# Side-chain requirements of a minibinder against a Bacillota acyl-CoA thioesterase

A loop phenylalanine, followed by two glycines at the start of a helix, marked one end of the binding site on this Bacillota acyl-CoA thioesterase. The site continued along that helix and onto neighboring strands. The starting binder, a helical protein of 69 residues, addressed it mainly through its first two helices.

Target sequence: MIMTKRWQDSYTEQVQILMPEHINGANRLFGGRLLSWIDVVAAVTARRHSGYDVTTACVDHLQFLGPAHMNDTVLLTGRITWTGRTSMEVRVDTYTETRGVRKHVNRAYLVMVAIDENETPVKVPSLLIETEEDKAEWEAAEKRKEERNRKRAEG

Starting binder sequence: MPTALEELHVRANRQMYEINLDLWRRGLVSSADLMWFVAWLDRRFPPPPSRELAEARRAEAERLIRARQ

Backbone model:
């Protein structure tokens, strides 16, 4: 039985070519489509880590770092940064590629909860921390979680 | 009676809607994209407690779009 996993075990990529229906009147990728794609990539990453269906508990940080245009290739990547007992944080990065040049255009962190067929939260595997980068991502995720909890307690 | 999980679902969907509503107000999301996203949220979380909120969200978005035209 695998009770600990590496983030690489659930790493997820999704690739799209931007089509007219993905582009707003300013000729840029937006906002409803992107967020739906981010949520799906986060869900798939979390399903792969947990082995269960998942639901989104929150979107914690969403950073729009640059534009994407029609006919760009868009890449979304998902990786686990942190796990609790039944929850996982997924970092989703969005890039564009134009003539081989990749640009980072978005980063989001989503909290996902693993659930069984009765929508009851279930325990997930622990995340193995191997590198200094893994540790830094874990520590940053814990700060985001502490900030969320503090705000909820303050009401 | 809503569970803690249902409360999280409602909060997450509201948060995502508000992100796209803010972008719509700023001219960065089209009215068609906003309504598409609202419909997508309805498919993500269909339990009875969220149906009333989903209908209110749809009506709010439609009203705001009409008011801007």
């Amino acid at each position: 039985m695998i009770m600990t996993k590496r983030w690489q075990d659930s790493y997820t990529e999704q690739v799209q070519i931007l089509m007219p229906e993905h582009i707003n009147g300013a000729n840029r990728l937006f906002g409803g489509r992107l967020l739906s794609w981010i949520d799906v990539v986060a869900a798939v990453t979390a399903r792969r880590h947990s082995g269960y269906d998942v639901t989104t508990a929150c979107v914690d940080h969403l950073q729009f770092l640059g534009p994407a245009h029609m006919n760009d290739t868009v890449l979304l990547t998902g990786r686990i940064t942190w796990t609790g007992r039944t929850s996982m944080e997924v970092r989703v990065d969005t890039y564009t590629e134009t003539r081989g040049v990749r640009k980072h255009v978005n980063r989001a962190y989503l909290v996902m909860v693993a659930i069984d067929e009765n929508e009851t939260p279930v325990k997930v595997p622990s995340l193995l921390i191997e590198t200094e980068e893994d540790k830094a991502e874990w520590e940053a995720a814990e700060k985001r979680k502490e900030e969320r909890n503090r705000k909820r307690a303050e009401g | 009676m809503p569970t803690a999980l249902e409360e999280l679902h409602v909060r997450a969907n509201r948060q995502m809607y508000e992100i796209n509503l803010d972008l719509w107000r700023r001219g960065l999301v089209s009215s068609a994209d906003l309504m598409w996203f609202v419909a997508w949220l309805d498919r993500r979380f269909p339990p009875p407690p969220s149906r009333e909120l989903a209908e209110a969200r749809r009506a709010e978005a439609e009203r705001l779009i009409r008011a801007r035209q």

All structures and effects on binding described here were computed by a predictive model, not measured in a laboratory. Each variant was made from, and compared with, the best design so far, termed the template. Substitutions refer to the binder, and residues of the thioesterase are marked "target".

## Helix 1 and the interhelical loop

M16N/L23T replaced two hydrophobic residues of helix 1: M16 lay against target L35, T56 and V59, and L23 against target F64. The pair was computed to be strongly unfavorable. No reliable binding mode emerged, plausibly because shorter, polar side chains left hydrophobic surface uncovered.

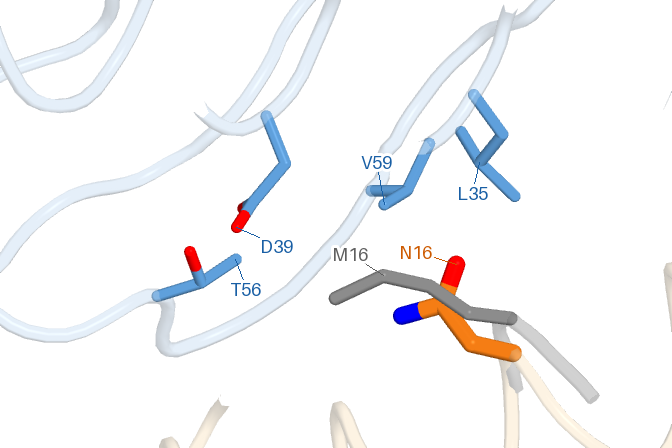
M16N is overlaid on the template's pose near target L35, D39, T56 and V59, with the old side chain gray, the new one orange and target residues blue. In every panel, a dashed line is a polar contact in that particular model; a bond that most other predictions lack is treated as absent in the text.

In Q15T/L23E/V29A, the outgoing Q15 had hydrogen-bonded to the backbone of target V59, L23 had contacted target F64, and loop residue V29 had only grazed target N24, G31 and G32. This combination was computed to be favorable and became the template. T15 gave up the hydrogen bond, but E23 formed one with the target G31 backbone and A29 settled against target F30. Backbone NH groups at the start of a helix often suit a carboxylate, although no single substitution could be credited.

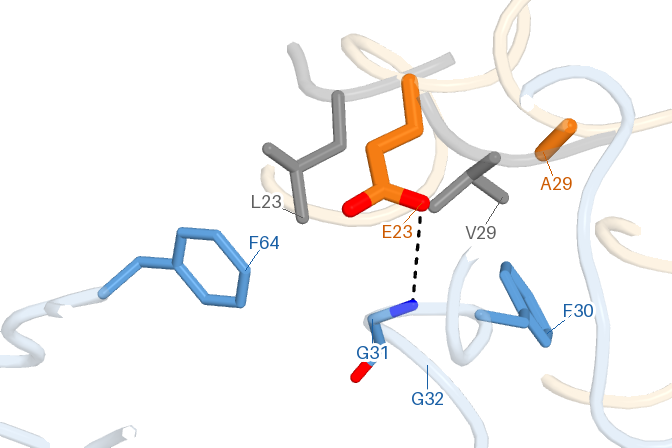
L23E and V29A are shown with target F30, G31, G32 and F64.

L5V/A29K/R44M altered three separate regions. L5 had rested on target T55, V113 and P121, and A29 on target F30, while R44 made a salt bridge with target D39 and a hydrogen bond to target T56. The effect was computed to be very unfavorable, and the binder could not be placed reliably. Reduced packing, crowding in the loop and removal of the salt bridge were all possible causes.

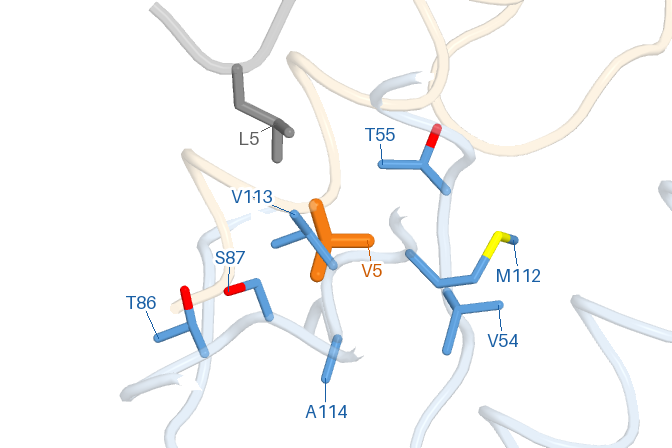
L5V is superimposed on the template's pose beside target V54, T55 and V113.

## The face toward target F30 and the adjoining helix

D33W/W36E acted on helix 2, where D33 touched target F30 and W36 lay along target R33 and S36. The exchange was computed to be highly unfavorable. It gave no dependable pose, suggesting that glutamate could not replace the broad tryptophan ring, that tryptophan did not fit at position 33, or both.

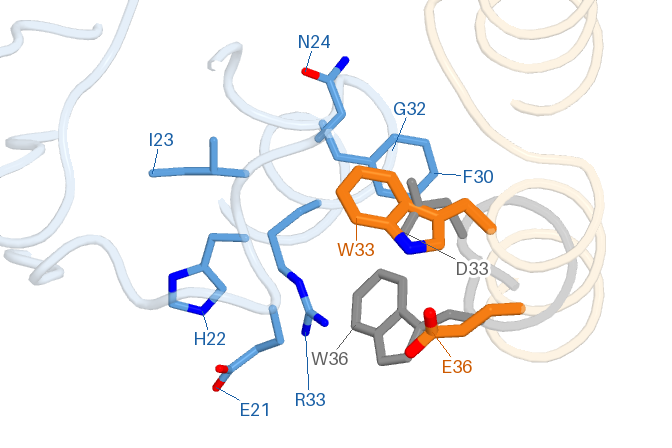
D33W and W36E appear with target N24, F30, G32 and R33.

A29Y put an aromatic ring in place of the methyl group that contacted target F30. On its own, it was computed to be strongly unfavorable. Y29 touched target F30 and G31 and hydrogen-bonded to the target G32 backbone, but E23 lost its bond to target G31. The ring probably intruded on a tightly fitted region.

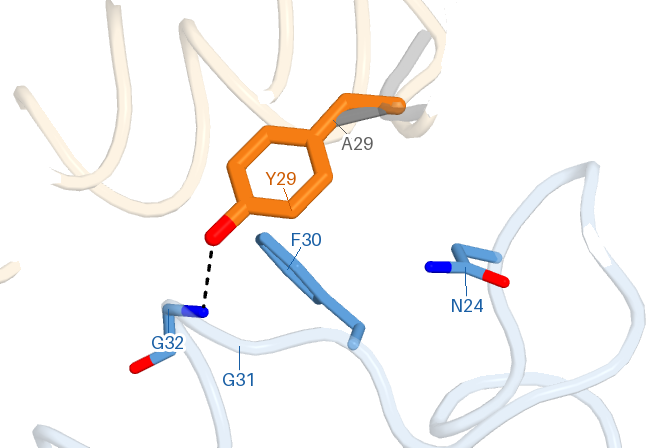
A29Y is drawn among target N24, F30, G31 and G32.

L28V shortened a loop residue whose backbone hydrogen-bonded to target N24. The change was computed to be neutral, and the template was retained. V28 made the same bond, as expected for a main-chain interaction.

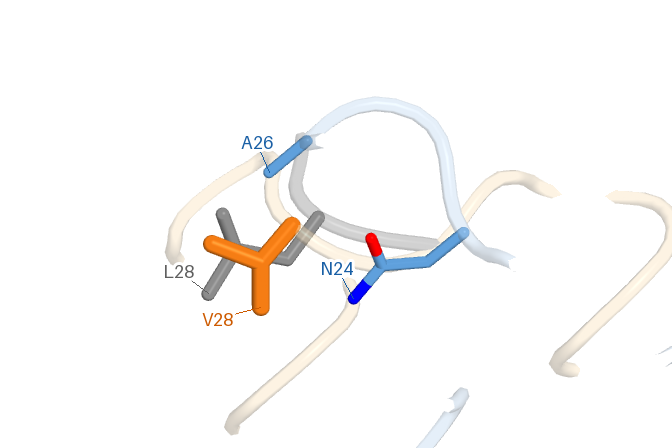
L28V is shown beside target N24 and A26.

I19V/F37L trimmed I19, which was in light contact with target L35 and L62, and F37, which covered target G32 and L35. Together they were computed to be markedly unfavorable. V19 met target L62 and L37 met target F30 and G32, but neither packed against target L35. Uncovering that leucine was a likely cost.

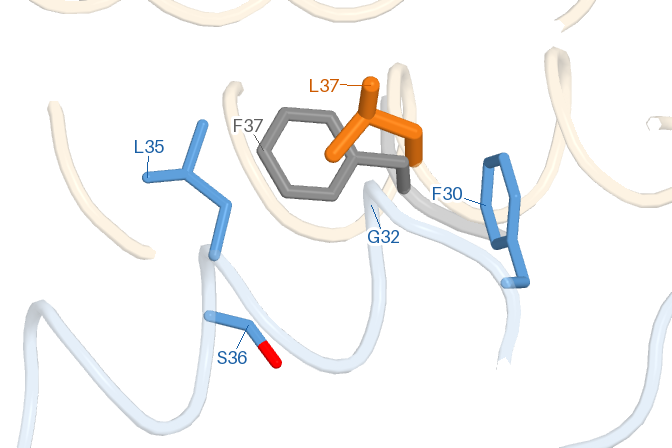
F37L is shown with target F30, G32, L35 and S36.

L8Y/W36Y introduced tyrosines where L8 had touched target A57 and W36 had touched target R33 and S36. This variant was computed to be very unfavorable. Y8 reached target V113 as well as A57, while L5 lost its contact with target V113. Y36 hydrogen-bonded to target R33 but no longer covered target S36. Displaced packing may have outweighed the added contacts.

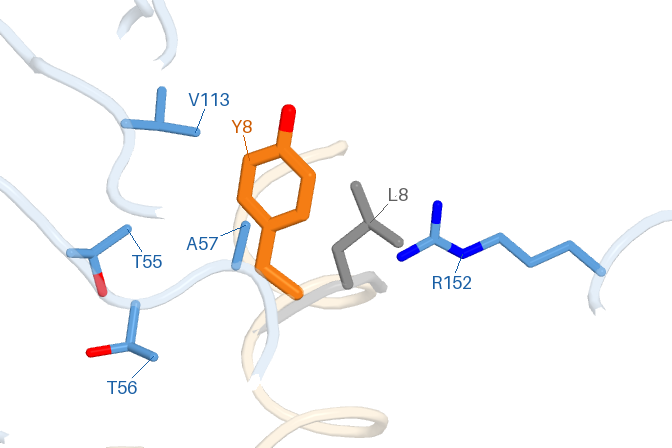
L8Y is drawn near target T55, A57, V113 and R152.

N20V removed an amide that lay against target F30 and hydrogen-bonded to the target G32 backbone. The substitution was computed to be favorable and was carried into the template. V20 kept the contact with target F30, and E23 gained both packing on that ring and a hydrogen bond to target N24, although L28 lost its own bond to target N24. A small nonpolar group apparently suited the ring better and may have let E23 settle more closely.

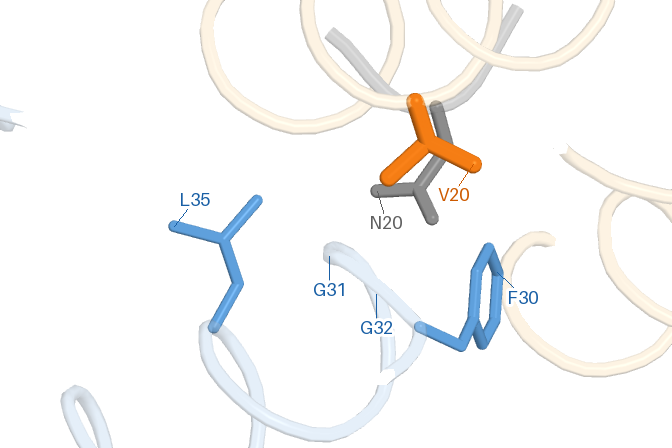
N20V is shown against target F30, G31, G32 and L35.

V20K/E23R placed positive charges at the same two positions, where both residues touched target F30 and E23 bonded to target N24 and G31. The result was computed to be strongly unfavorable, with no reliable complex. Lysine may have been too long and polar for the ring, and arginine could not accept hydrogen bonds as the carboxylate could.

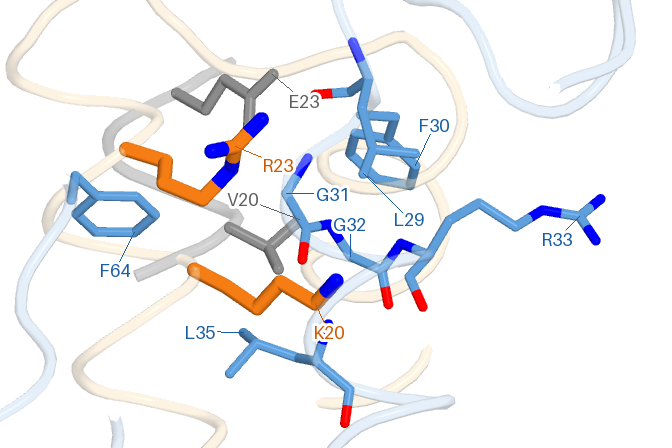
E23R and V20K are overlaid on the template's pose with target F30, G31, G32, R33 and F64.

## The target strand and adjacent hydrophobic surface

A12R/R44I replaced A12, which sat on target T56 and C58, and R44, the partner of target D39 and T56. The pair was computed to be unfavorable. R12 hydrogen-bonded to the target T56 backbone and contacted target T56, A57 and C58, whereas I44 made no persistent contact. H9 also lost its bond to the target T56 backbone. The new arginine probably failed to compensate for these losses.

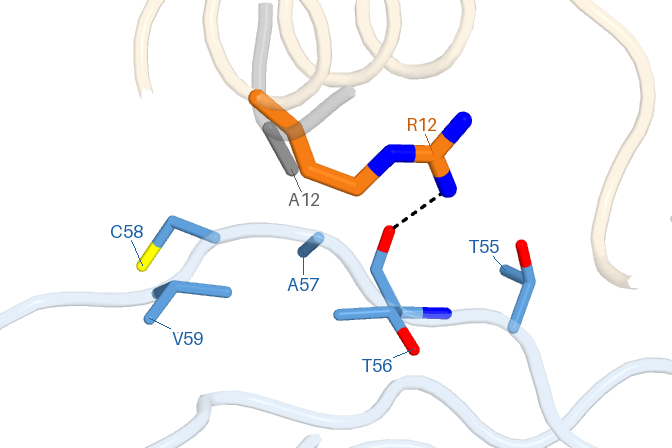
A12R is shown along target T55, T56, A57, C58 and V59.

R11Y/T15L changed R11, which stood near the like charge of target R152, and T15, which only brushed target V59. Despite removing that apparent repulsion, it was computed to be unfavorable. Both new side chains touched the target only marginally, and A12 lost contact with target C58. The contacts offered little further explanation.

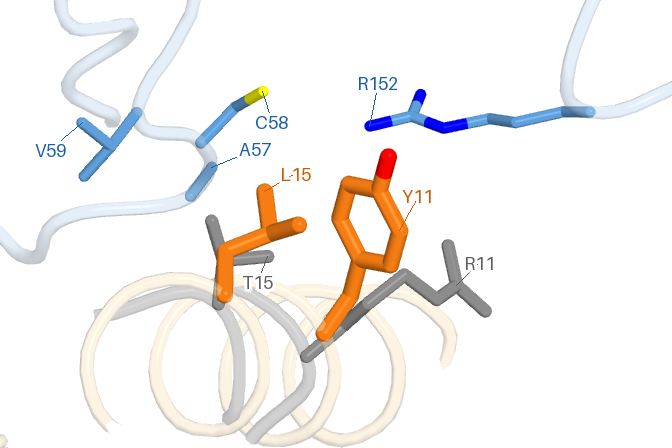
R11Y and T15L appear with target A57, C58, V59 and R152.

L8M/I19L exchanged hydrophobic residues lying on target A57 (L8) and on target L35 and L62 (I19). The net effect was computed to be negligible, so the template stayed. M8 still met target A57 and L19 still met target L35, suggesting tolerance for nonpolar groups of similar size.

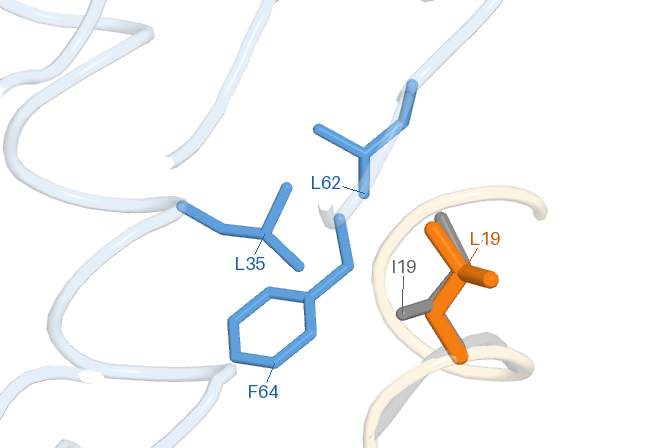
I19L is drawn with target L35, L62 and F64.

## Around the target loop from I23 to F30

E23D/L34Q shortened the glutamate that engaged target N24, F30 and G31 and replaced a leucine that scarcely reached target F30. This was computed to be highly unfavorable, and no dependable pose remained. Aspartate may have fallen short of the hydrogen-bond partners, or glutamine may have disturbed the binder's own packing.

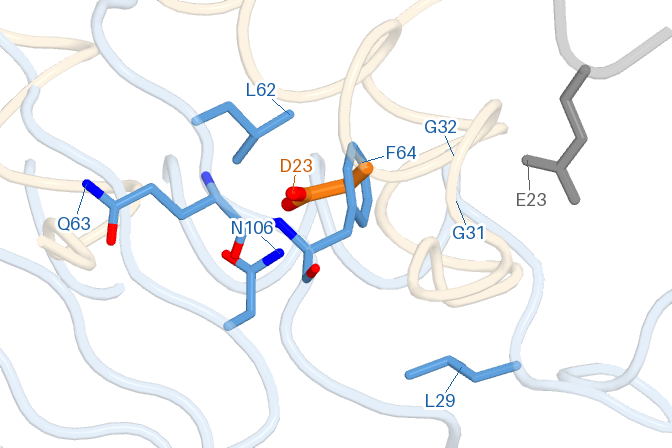
E23D is superimposed on the template's pose near target L29, G31, G32 and F64.

D33L substituted a hydrophobic side chain for the aspartate beside target F30. It was computed to be unfavorable. L33 contacted both target N24 and F30, while the distant H9 lost its bond to the target T56 backbone. Leucine may have been a poor match for the loop's polar groups.

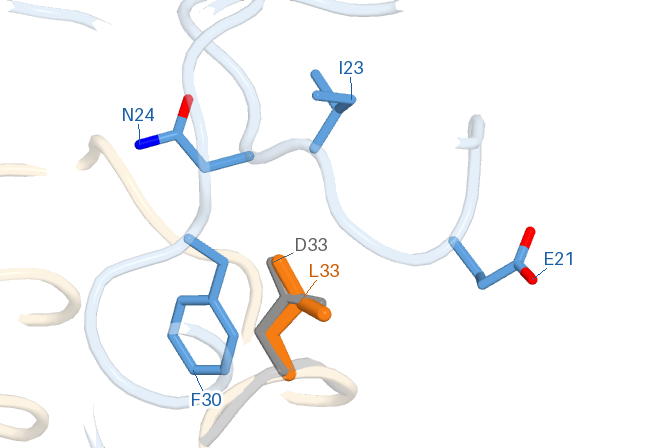
D33L is shown with target E21, I23, N24 and F30.

A29M lengthened the alanine resting on target F30, a change computed to be strongly unfavorable. M29 still touched the ring, but contacts rearranged along helix 1, where L5 left target V113 and H9 lost its bond to the target T56 backbone. As with tyrosine, extra bulk probably prevented close seating.

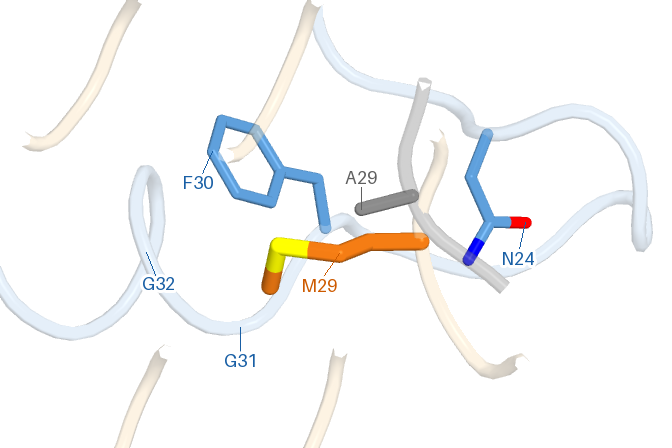
A29M is drawn among target N24, F30, G31 and G32.

L28E/D33Q replaced L28, whose backbone now bonded to that of target G25, and D33, which contacted target F30. The combination was computed to be favorable and was adopted as the template. E28 kept the backbone bond and added contact with target A26. Q33 lay against target N24 and F30 and hydrogen-bonded to the target I23 backbone. Its amide could donate a bond that aspartate and leucine could not, a plausible advantage that was not separated from the effect of E28.

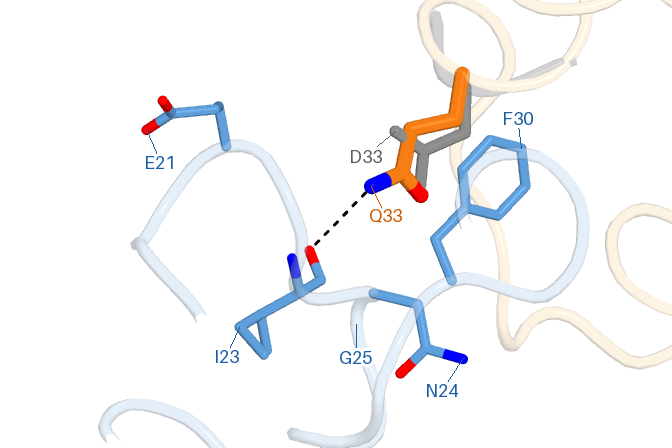
D33Q is shown beside target E21, I23, N24, G25 and F30.

## Peripheral positions and the interhelical loop

In D42E/F45P/E52R, only F45 had a persistent contact, with target D53. The set was computed to be unfavorable. None of the new residues engaged the target steadily, so the cost may have come from losing the phenylalanine contact or from changes within the binder.

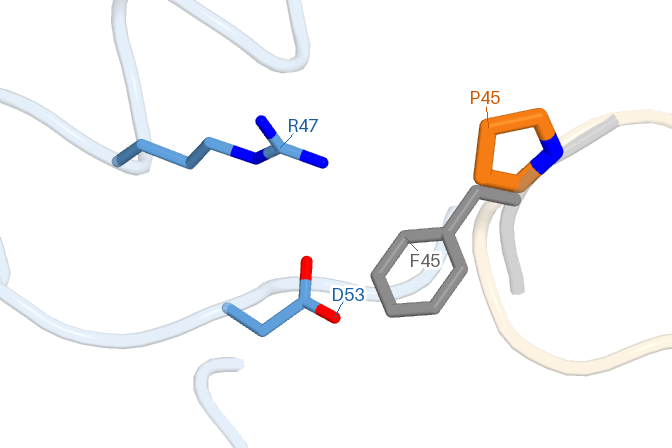
F45P appears with target R47 and D53.

R11K/A29R kept a positive charge near target R152 and enlarged the alanine on target F30. The variant was computed to be very unfavorable and yielded no reliable binding mode. Crowding at position 29 would fit the earlier results there, although a contribution from K11 could not be excluded.

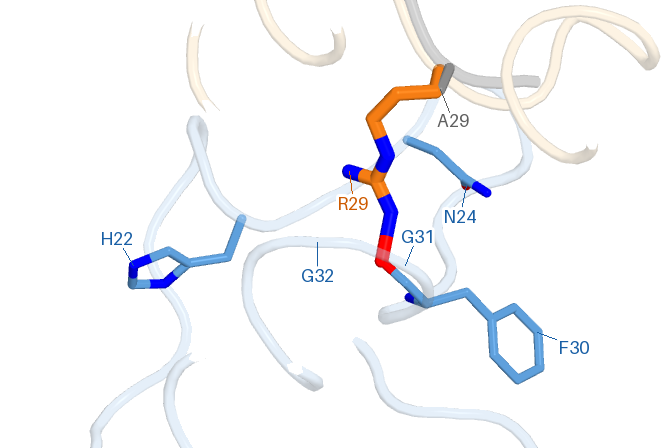
A29R is shown with target H22, N24, F30, G31 and G32.

## Interface requirements

The best design overall carried Q15T/N20V/L23E/L28E/V29A/D33Q. It had a confidently modelled interface and was computed to be far more favorable than the starting binder.

Final binder sequence: MPTALEELHVRANRTMYEIVLDEWRRGEASSAQLMWFVAWLDRRFPPPPSRELAEARRAEAERLIRARQ

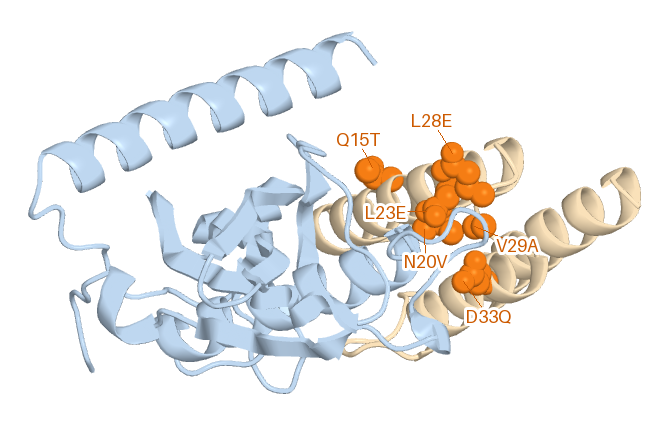
The final complex is shown with the target pale blue, the binder pale orange and the side chains that differ from the start as orange spheres.

The predictions favored compact nonpolar residues against target F30, with valine at binder position 20 and alanine at 29. Around them, they favored polar side chains long enough to reach the target backbone: glutamate at 23 for target G31 and glutamine at 33 for target I23, although both arrived with other substitutions. Position 28 bonded through its main chain and accepted varied side chains.

Elsewhere, the favored design kept hydrophobic M16, I19 and F37 over target L35, L5 and L8 on the target strands, W36 and W40 along the target helix, H9 bonded to target T55 and T56, and R44 paired with target D39. Support for these was less direct, since they were changed only in combination or, for H9 and W40, not at all.

The predictions argued most clearly against long or bulky residues at position 29, and also against leucine at 33. With less certainty about the individual cause, they disfavored shortening E23 or reversing its charge, shrinking the hydrophobic cover of target L35, and replacing W36 or R44.